# Substitutions in a nanobody modelled against a bacterial nitroreductase

The surface that the nanobody covered on its target, a bacterial nitroreductase, comprised a short strand with its adjoining loop and a nearby helical face. Charged side chains bordered a small nonpolar patch of alanine and leucine. All structures and binding effects described here were predicted by computation, and none was measured.

Target sequence: MLDSPAVARPFPRLALRALSGLHIALYRLTRGRLGKRLARHDMLLLTTTGRHSGRPHTVPLLYLRVKGELAVIASYGGHPTHPDWYRNLLAEPHAEVQADGKSFPVIARTAEPAERPRLWALAVAEYPGYAGYQEKTDRTIPVVLLRRV

Starting nanobody: QVQLVESGGGLVQAGGSLKVSCAASGRTFDILSTAWFRQAPGKEREFVSGINSDGGTNYADSVKGRFTISRDNTKNTVSLQMDSLKPEDTAVYYCAASDAYLSKAWPPELFDYWGQGTQVTVSS

A model of the two together, with the target as the first chain:
Amino acid sequence: MLDSPAVARPFPRLALRALSGLHIALYRLTRGRLGKRLARHDMLLLTTTGRHSGRPHTVPLLYLRVKGELAVIASYGGHPTHPDWYRNLLAEPHAEVQADGKSFPVIARTAEPAERPRLWALAVAEYPGYAGYQEKTDRTIPVVLLRRV
Amino acid sequence: QVQLVESGGGLVQAGGSLKVSCAASGRTFDILSTAWFRQAPGKEREFVSGINSDGGTNYADSVKGRFTISRDNTKNTVSLQMDSLKPEDTAVYYCAASDAYLSKAWPPELFDYWGQGTQVTVSS
Repeated sequence: MLDSPAVARPFPRLALRALSGLHIALYRLTRGRLGKRLARHDMLLLTTTGRHSGRPHTVPLLYLRVKGELAVIASYGGHPTHPDWYRNLLAEPHAEVQADGKSFPVIARTAEPAERPRLWALAVAEYPGYAGYQEKTDRTIPVVLLRRV
Repeated sequence: QVQLVESGGGLVQAGGSLKVSCAASGRTFDILSTAWFRQAPGKEREFVSGINSDGGTNYADSVKGRFTISRDNTKNTVSLQMDSLKPEDTAVYYCAASDAYLSKAWPPELFDYWGQGTQVTVSS
């Protein structure tokens, strides 16, 4: 798993075409056969407002559950730049989440430096593939908290 | 705030069984990830078993097939049934809980709430 990947449908504005395009394609190709396995509670769809276009932009993300909030990792597979969905949230933190067949509005915030180490440890505990991503880039990979509104 | 109180420890002969229980106040176990850790004298605290809010369970390899973790939401307790006990199971057993959802790795650093521990001694 190279990215905070895999979803139920395509995302035209993901900018995941380089490293994570295979993960999205595999998810789509296997959705009909692996849908029951991928119906696990660790996947969500995040819809953000495009910072330039104003149009909706939907991406699939693995998520963590902590203190009644959801957390997502802007890892982009260790890519040196932030993913578009994170940049969109910086411009407009209100977004929509689809998880467990339910859709609901959220407001996003980036984890503060004091809370990030514990959230990162949680990310690695649940998804060990994250362990090396921070070492592949000079950017501090954001952990984003999503609070249902 | 969550307070955890263990009970049920004691002395048992090798091959015997014992059940330890953990009661919580302040929060319910159905929204927590709860685990048993143990610490033998001179050794590091180690993970024994865990149960998350969805009811998913994990076991350390050394206890698989012998220990069973369970949750009773009516009594707000988490229990560890320990069968086929061995002298090397002798330890203080700690109940711990986390606000984070855990399913794969259960490092002690992610647990915010700890009980005082209950002694389990297995005689040969």

Residues are numbered sequentially along each chain, without an antibody numbering scheme.

The starting binder made most of its contacts through CDR3, the third complementarity-determining loop. Its Asp99 and Tyr101 formed backbone-to-backbone hydrogen bonds with target Lys67 and Arg65, respectively. Binder Ala100, Ala105, Pro107 and Leu110 covered the patch of target Ala121, Leu122 and Ala125, while binder Ser103 and Lys104 hydrogen-bonded to target Glu126. Salt bridges joined binder Asp54 to target Arg65 and binder Asp112 to target Arg118.

Each candidate was made from the running best and compared with it. All substitutions were in the binder, and lay in CDR3 unless another loop is named.

## Candidate 1: position 112

With p.Asp112Asn, the modelled interface improved. The aspartate's salt bridge to target Arg118 gave way to a hydrogen bond from the similarly sized, neutral asparagine, and binder Asp99 gained a salt bridge to that arginine. Removing one carboxylate may have freed Arg118 to pair with another. This candidate became the running best.

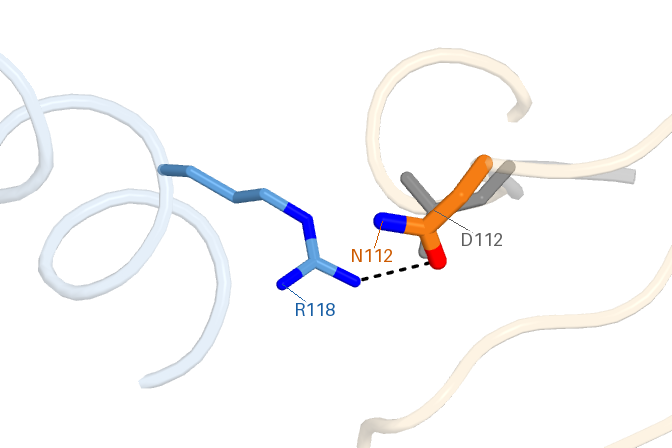
The p.Asp112Asn site beside target Arg118, with the old side chain in gray, the new one in orange and target residues in blue. Dashes in these pictures mark polar contacts in a single prediction; only those that persist from model to model count as bonds in the text.

## Candidate 2: position 109

The substitution p.Glu109Ile left the ranking essentially unchanged. Glutamate had made no lasting contact with the target, and isoleucine only grazed target Ala121. A nonpolar side chain suits an alanine neighbor, but this contact was apparently too light to matter. The running best was retained.

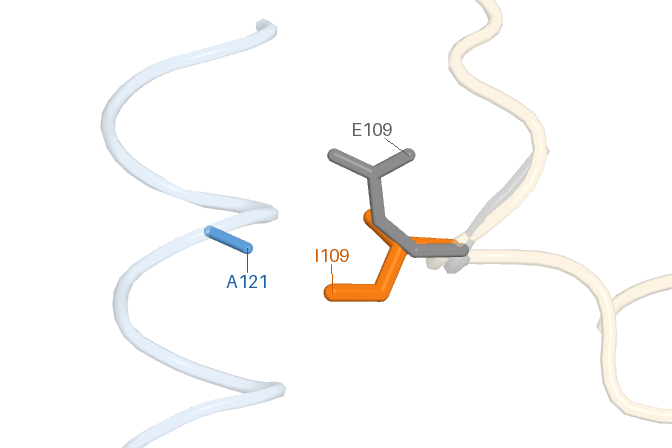
The p.Glu109Ile site with target Ala121.

## Candidate 3: positions 103, 105 and 107

Together, p.Ser103Arg, p.Ala105Val and p.Pro107Arg gave a poorer predicted binder. Arg103 lost the serine's hydrogen bonds to target Glu126 and brought a positive charge near target Arg65. Binder Lys104 also lost its backbone bond to Glu126. Val105 still rested on target Ala125, but Arg107 only brushed the surface where proline had packed. Lost hydrogen bonds and charge repulsion plausibly outweighed new packing by binder Leu110 and Asn112, and the set was discarded.

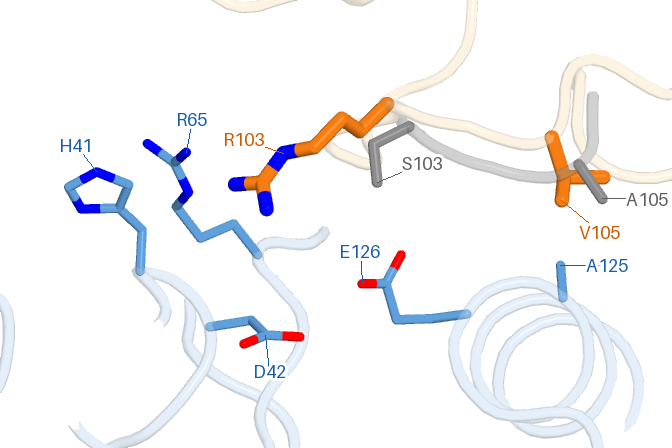
The p.Ser103Arg and p.Ala105Val sites with target Arg65, Ala125 and Glu126.

## Candidate 4: position 102

The candidate carrying p.Leu102His ranked lower. Both leucine and histidine made only glancing contact with target Leu122 and Glu126. Elsewhere, binder Asp54 lost its salt bridge to target Arg65, and binder Ser103 lost its side-chain hydrogen bond to Glu126. The polar ring may therefore have acted indirectly, by shifting the loop. Leucine was kept.

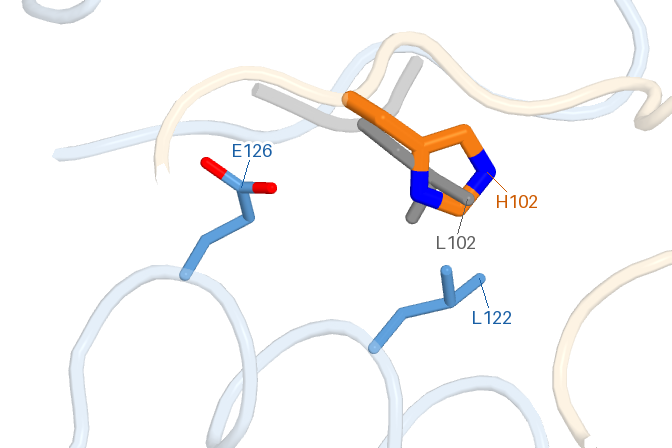
The p.Leu102His site with target Leu122 and Glu126.

## Candidate 5: positions 98 and 100

On introducing p.Ser98Lys and p.Ala100Gly, the modelled interface deteriorated sharply. Ser98 had hydrogen-bonded to target Arg118, and Ala100 had nestled against target Val66 and Leu122. The binder now sat in a different pose, with Lys98 forming a salt bridge to target Glu126 and Gly100 hardly reaching that residue. Losing a well-placed methyl group, adding a positive charge near Arg118, or both could have displaced it. Neither change was kept.

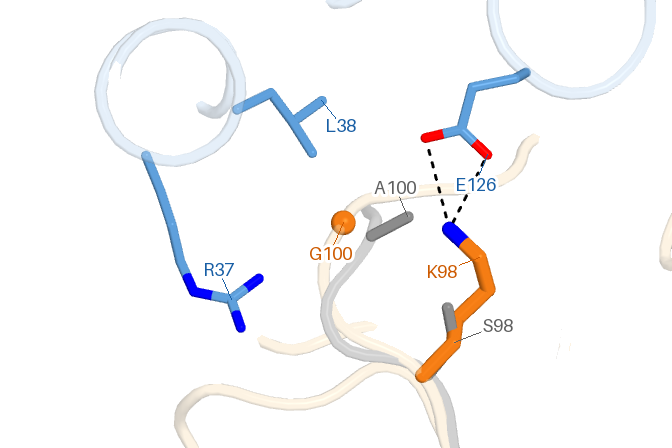
The p.Ala100Gly and p.Ser98Lys sites with target Arg37, Leu38 and Glu126, the old binder laid onto the new pose.

## Candidate 6: positions 110 and 112

The pair p.Leu110Pro and p.Asn112Arg made the design far less likely to bind, by the model. No reliable pose emerged, so only the former contacts offered clues. Leu110 had covered target Ala121 and Leu122 while its backbone hydrogen-bonded to target Arg118, which Asn112 also engaged. Proline constrains the backbone and cannot replace leucine's reach, while an arginine could repel Arg118. The pair was dropped.

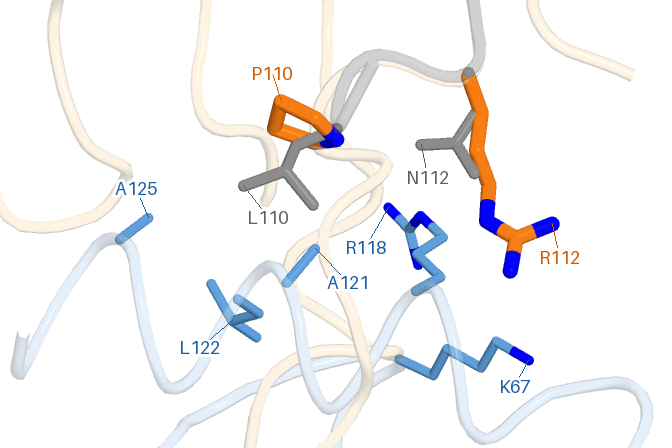
The p.Leu110Pro and p.Asn112Arg variant laid onto the earlier pose, with target Arg118, Ala121 and Leu122.

## Candidate 7: positions 54 and 98

Combining p.Asp54Gln in CDR2 with p.Ser98Tyr was predicted to impair binding severely. The binder could not be placed with confidence. Neutral glutamine could not reproduce the salt bridge to target Arg65, and tyrosine was much bulkier than the serine that had hydrogen-bonded to target Arg118. Crowding at position 98 was one possible cause, but the two effects could not be separated. Both were rejected.

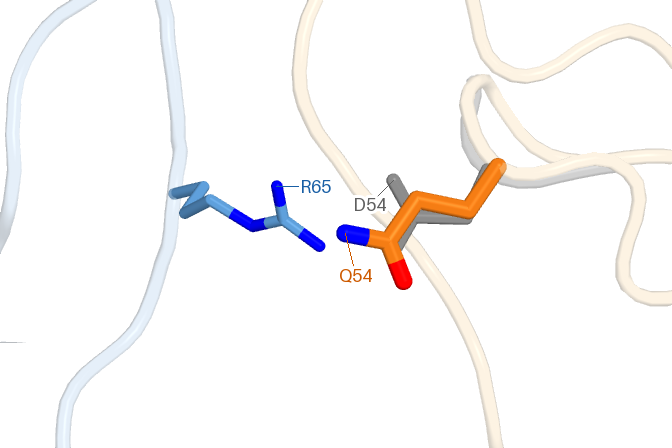
The p.Asp54Gln site with target Arg65, the variant laid onto the earlier pose.

## Candidate 8: positions 54 and 112

With p.Asp54Gly in CDR2 and the reversion p.Asn112Asp, the candidate ranked far lower. Glycine made no persistent contact where aspartate had paired with target Arg65. Asp112 recovered its salt bridge to target Arg118, while binder Asp99 lost its own, reversing the exchange seen in candidate 1. That reversal probably contributed, although glycine's flexibility might also have loosened CDR2. The running best stood.

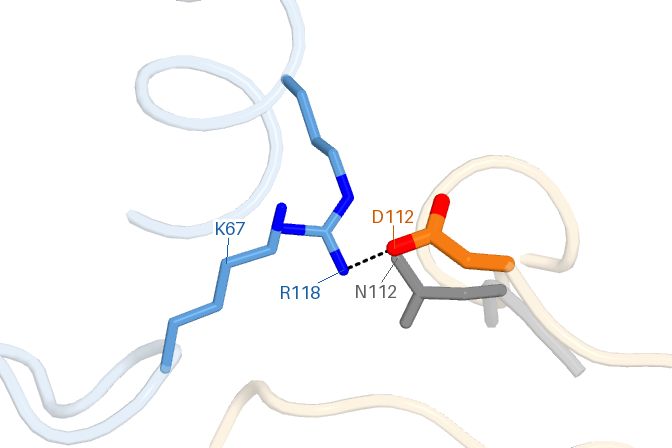
The p.Asn112Asp site with target Lys67 and Arg118.

## Candidate 9: positions 29 and 104

The substitutions p.Phe29Glu in CDR1 and p.Lys104Arg produced a better predicted binder. Position 29 had no stable target contact before or after. Arg104 kept the backbone bond to target Glu126, added a hydrogen bond to the backbone of target Ala125, and lay against Glu126 and Pro128. Binder Leu32 also came to rest on target Arg65. Arginine's broad, hydrogen-donating guanidinium group offered a plausible explanation, though it was not tested alone. Both changes entered the running best.

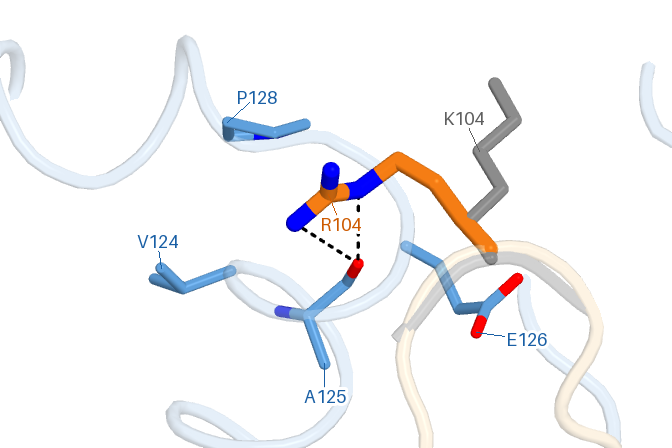
The p.Lys104Arg site with target Ala125, Glu126 and Pro128.

## Candidate 10: positions 104 and 105

Introducing p.Arg104Phe with p.Ala105Phe lowered the ranking. Phe104 packed against target Leu2 and Glu126 but lost the arginine's hydrogen bonds to Ala125 and Glu126. Phe105 kept the contact with target Ala125 and extended to Pro128. The added aromatic surface apparently did not compensate for the lost polar contacts, and neither ring was retained.

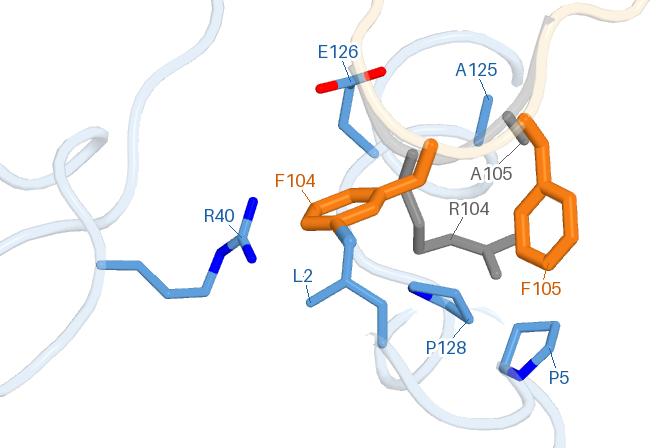
The p.Arg104Phe and p.Ala105Phe sites with target Leu2, Ala125, Glu126 and Pro128, the old binder laid onto the new pose.

## Candidate 11: positions 99, 109 and 110

The combination of p.Asp99Ser, p.Glu109Arg and p.Leu110Tyr was a much poorer predicted binder. It yielded no trustworthy pose. Asp99 had held target Lys67 through its backbone and target Arg118 through a salt bridge, which serine cannot form. Arg109 added positive charge where glutamate had skimmed Arg118, and tyrosine may have been too large for leucine's place on target Ala121 and Leu122. Any of these could have contributed, and none was carried forward.

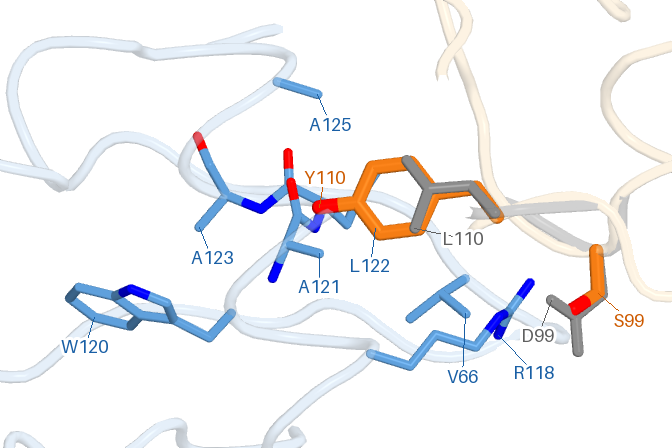
The p.Leu110Tyr and p.Asp99Ser variant laid onto the earlier pose, with target Arg118, Ala121 and Leu122.

## Candidate 12: positions 29, 32 and 112

When p.Glu29Phe and p.Leu32Tyr in CDR1 were combined with p.Asn112Asp, the modelled interface deteriorated. Position 29 still lacked a lasting contact. Tyr32 gave up leucine's packing on target Arg65 and merely brushed target Gly68, while Asp112 again formed a salt bridge to target Arg118. The lost packing may have mattered, and the result was consistent with the earlier preference for asparagine at 112. The running best was unchanged.

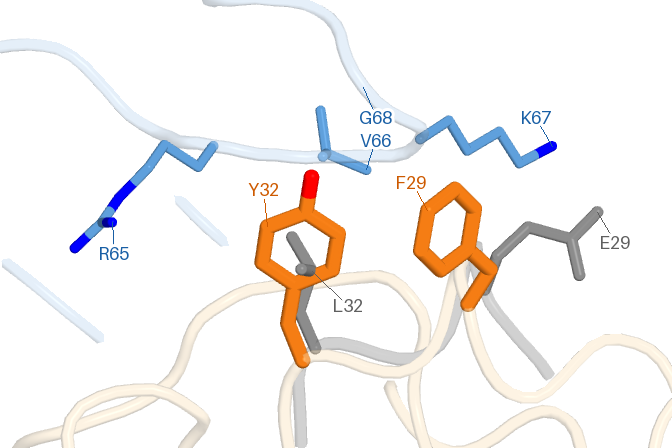
The p.Leu32Tyr and p.Glu29Phe sites with target Arg65 and Gly68.

## Candidate 13: position 103

On its own, p.Ser103Ile was predicted to impair binding. The backbone hydrogen bond to target Glu126 survived, but the side-chain bond disappeared with the hydroxyl group. Binder Tyr101 gained a hydrogen bond to target Arg65, without rescuing the candidate. This suggested that a small hydrogen-bond donor suited the glutamate better than a branched hydrocarbon, and serine stayed.

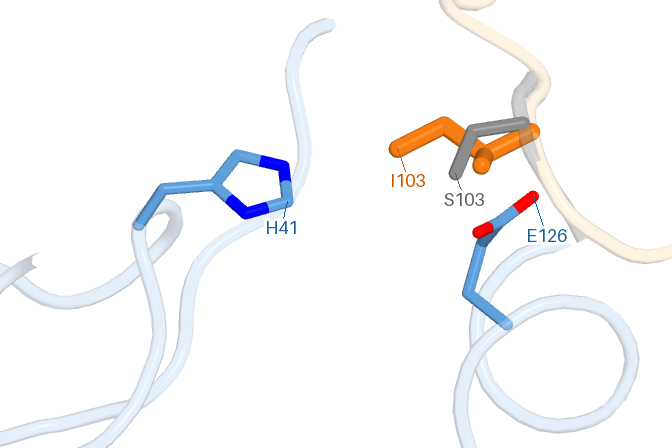
The p.Ser103Ile site with target His41 and Glu126.

## Candidate 14: positions 30, 101 and 110

A candidate bearing p.Asp30Thr in CDR1, p.Tyr101Met and p.Leu110Ser ranked much lower. Thr30 lost a faint contact with target Lys67, whereas Met101 preserved tyrosine's backbone pairing and packing with target Arg65. Ser110 kept the backbone bond to target Arg118 but no longer covered Ala121 and Leu122. Binder Arg104 also left target Pro128. Uncovering the nonpolar patch seemed the likeliest cause, though it was not isolated. The set was discarded.

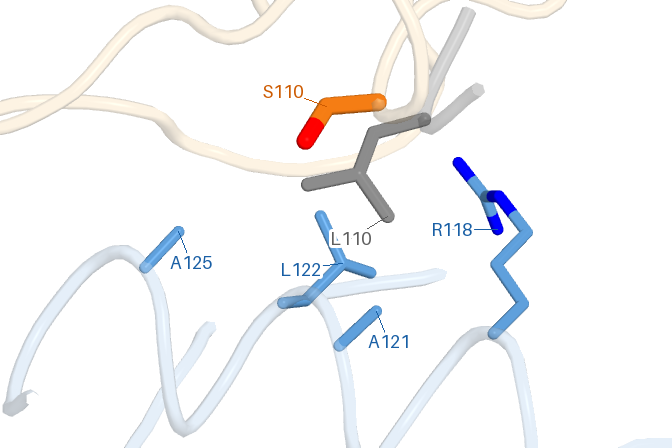
The p.Leu110Ser site with target Arg118, Ala121, Leu122 and Ala125.

## Candidate 15: positions 101 and 102

With p.Tyr101Met and p.Leu102Ile, the design was less likely to bind, by the model. Met101 again kept the contacts with target Arg65, and Ile102, like leucine, only skimmed target Leu122 and Glu126. Elsewhere, binder Ser98 lost its bond to target Arg118 and binder Ala100 its packing on target Val66. Binder Arg104 left target Pro128 but gained a bond to the Glu126 backbone. These shifts hinted at an altered loop shape, which the substituted residues' own contacts did not explain. Neither change was kept.

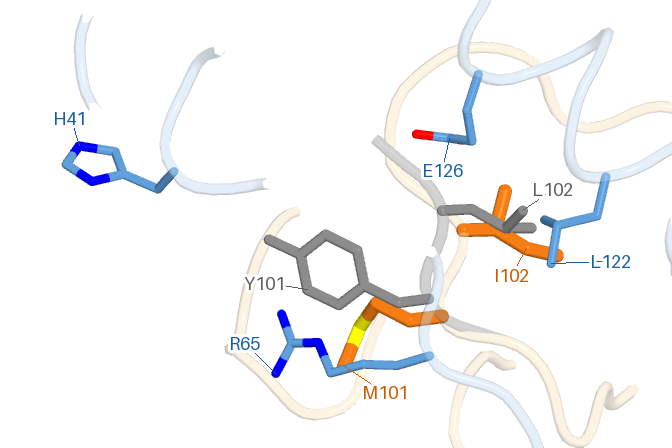
The p.Tyr101Met and p.Leu102Ile sites with target Arg65, Leu122 and Glu126.

## Candidate 16: positions 54, 102 and 109

The set of p.Asp54Asn in CDR2, p.Leu102Val and p.Glu109Ile was predicted to improve binding. Asn54 gave up the salt bridge to target Arg65, and Val102 remained in marginal contact with target Leu122 and Glu126. Ile109 packed against target Arg118 and Ala121, where glutamate had only grazed Arg118. Binder Ser98 and Asn112 lost their hydrogen bonds to Arg118, and binder Arg104 left target Pro128. The new packing may have offset these losses, but isoleucine alone had made no difference in candidate 2, so its value probably depended on context. All three changes were retained.

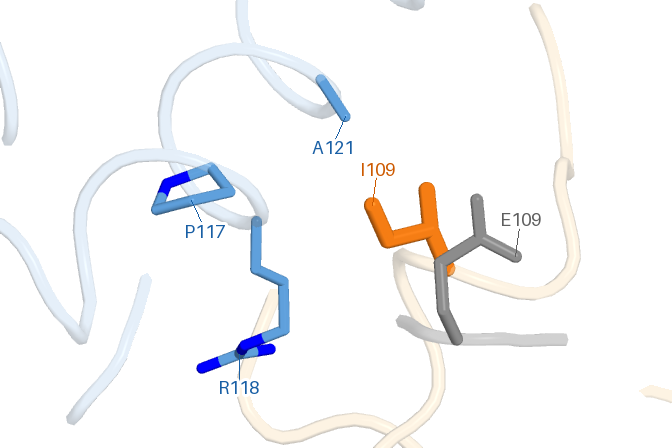
The p.Glu109Ile site with target Pro117, Arg118 and Ala121.

## The resulting design

Candidate 16 was the best overall and ranked far higher than the starting nanobody, with a confidently modelled interface. It carried p.Phe29Glu, p.Asp54Asn, p.Leu102Val, p.Lys104Arg, p.Glu109Ile and p.Asp112Asn.

Final nanobody: QVQLVESGGGLVQAGGSLKVSCAASGRTEDILSTAWFRQAPGKEREFVSGINSNGGTNYADSVKGRFTISRDNTKNTVSLQMDSLKPEDTAVYYCAASDAYVSRAWPPILFNYWGQGTQVTVSS

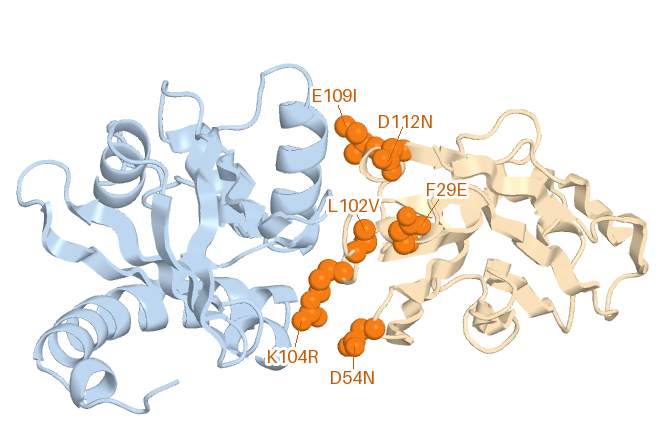
The final complex, with the target in pale blue, the binder in pale orange and side chains differing from the start as orange spheres.

## What the predictions favored

Along the target's strand and loop, the favored binders paired the backbones of Asp99 and Tyr101 with target Lys67 and Arg65, with binder Leu32 also packing on Arg65. On the nonpolar patch and its rim, they placed compact or aliphatic side chains: Ala100, Ala105, Pro107, Ile109 and Leu110. Candidates with proline, tyrosine or serine at 110 all ranked far lower, although each carried other substitutions.

Around target Glu126, the predictions favored a small hydroxyl-bearing residue at binder position 103 and arginine at 104. Target Arg118 was best served by a salt bridge from binder Asp99, with neutral asparagine at 112. These preferences at 103 and 112 had the most direct support, coming from single substitutions. The salt bridge from binder position 54 was dispensable in the final design.

The predictions argued against histidine at binder position 102 and, less directly, against positive charges near target Arg65 or Arg118, large residues at binder position 98, and aromatic bulk in place of the hydrogen bonds around target Glu126.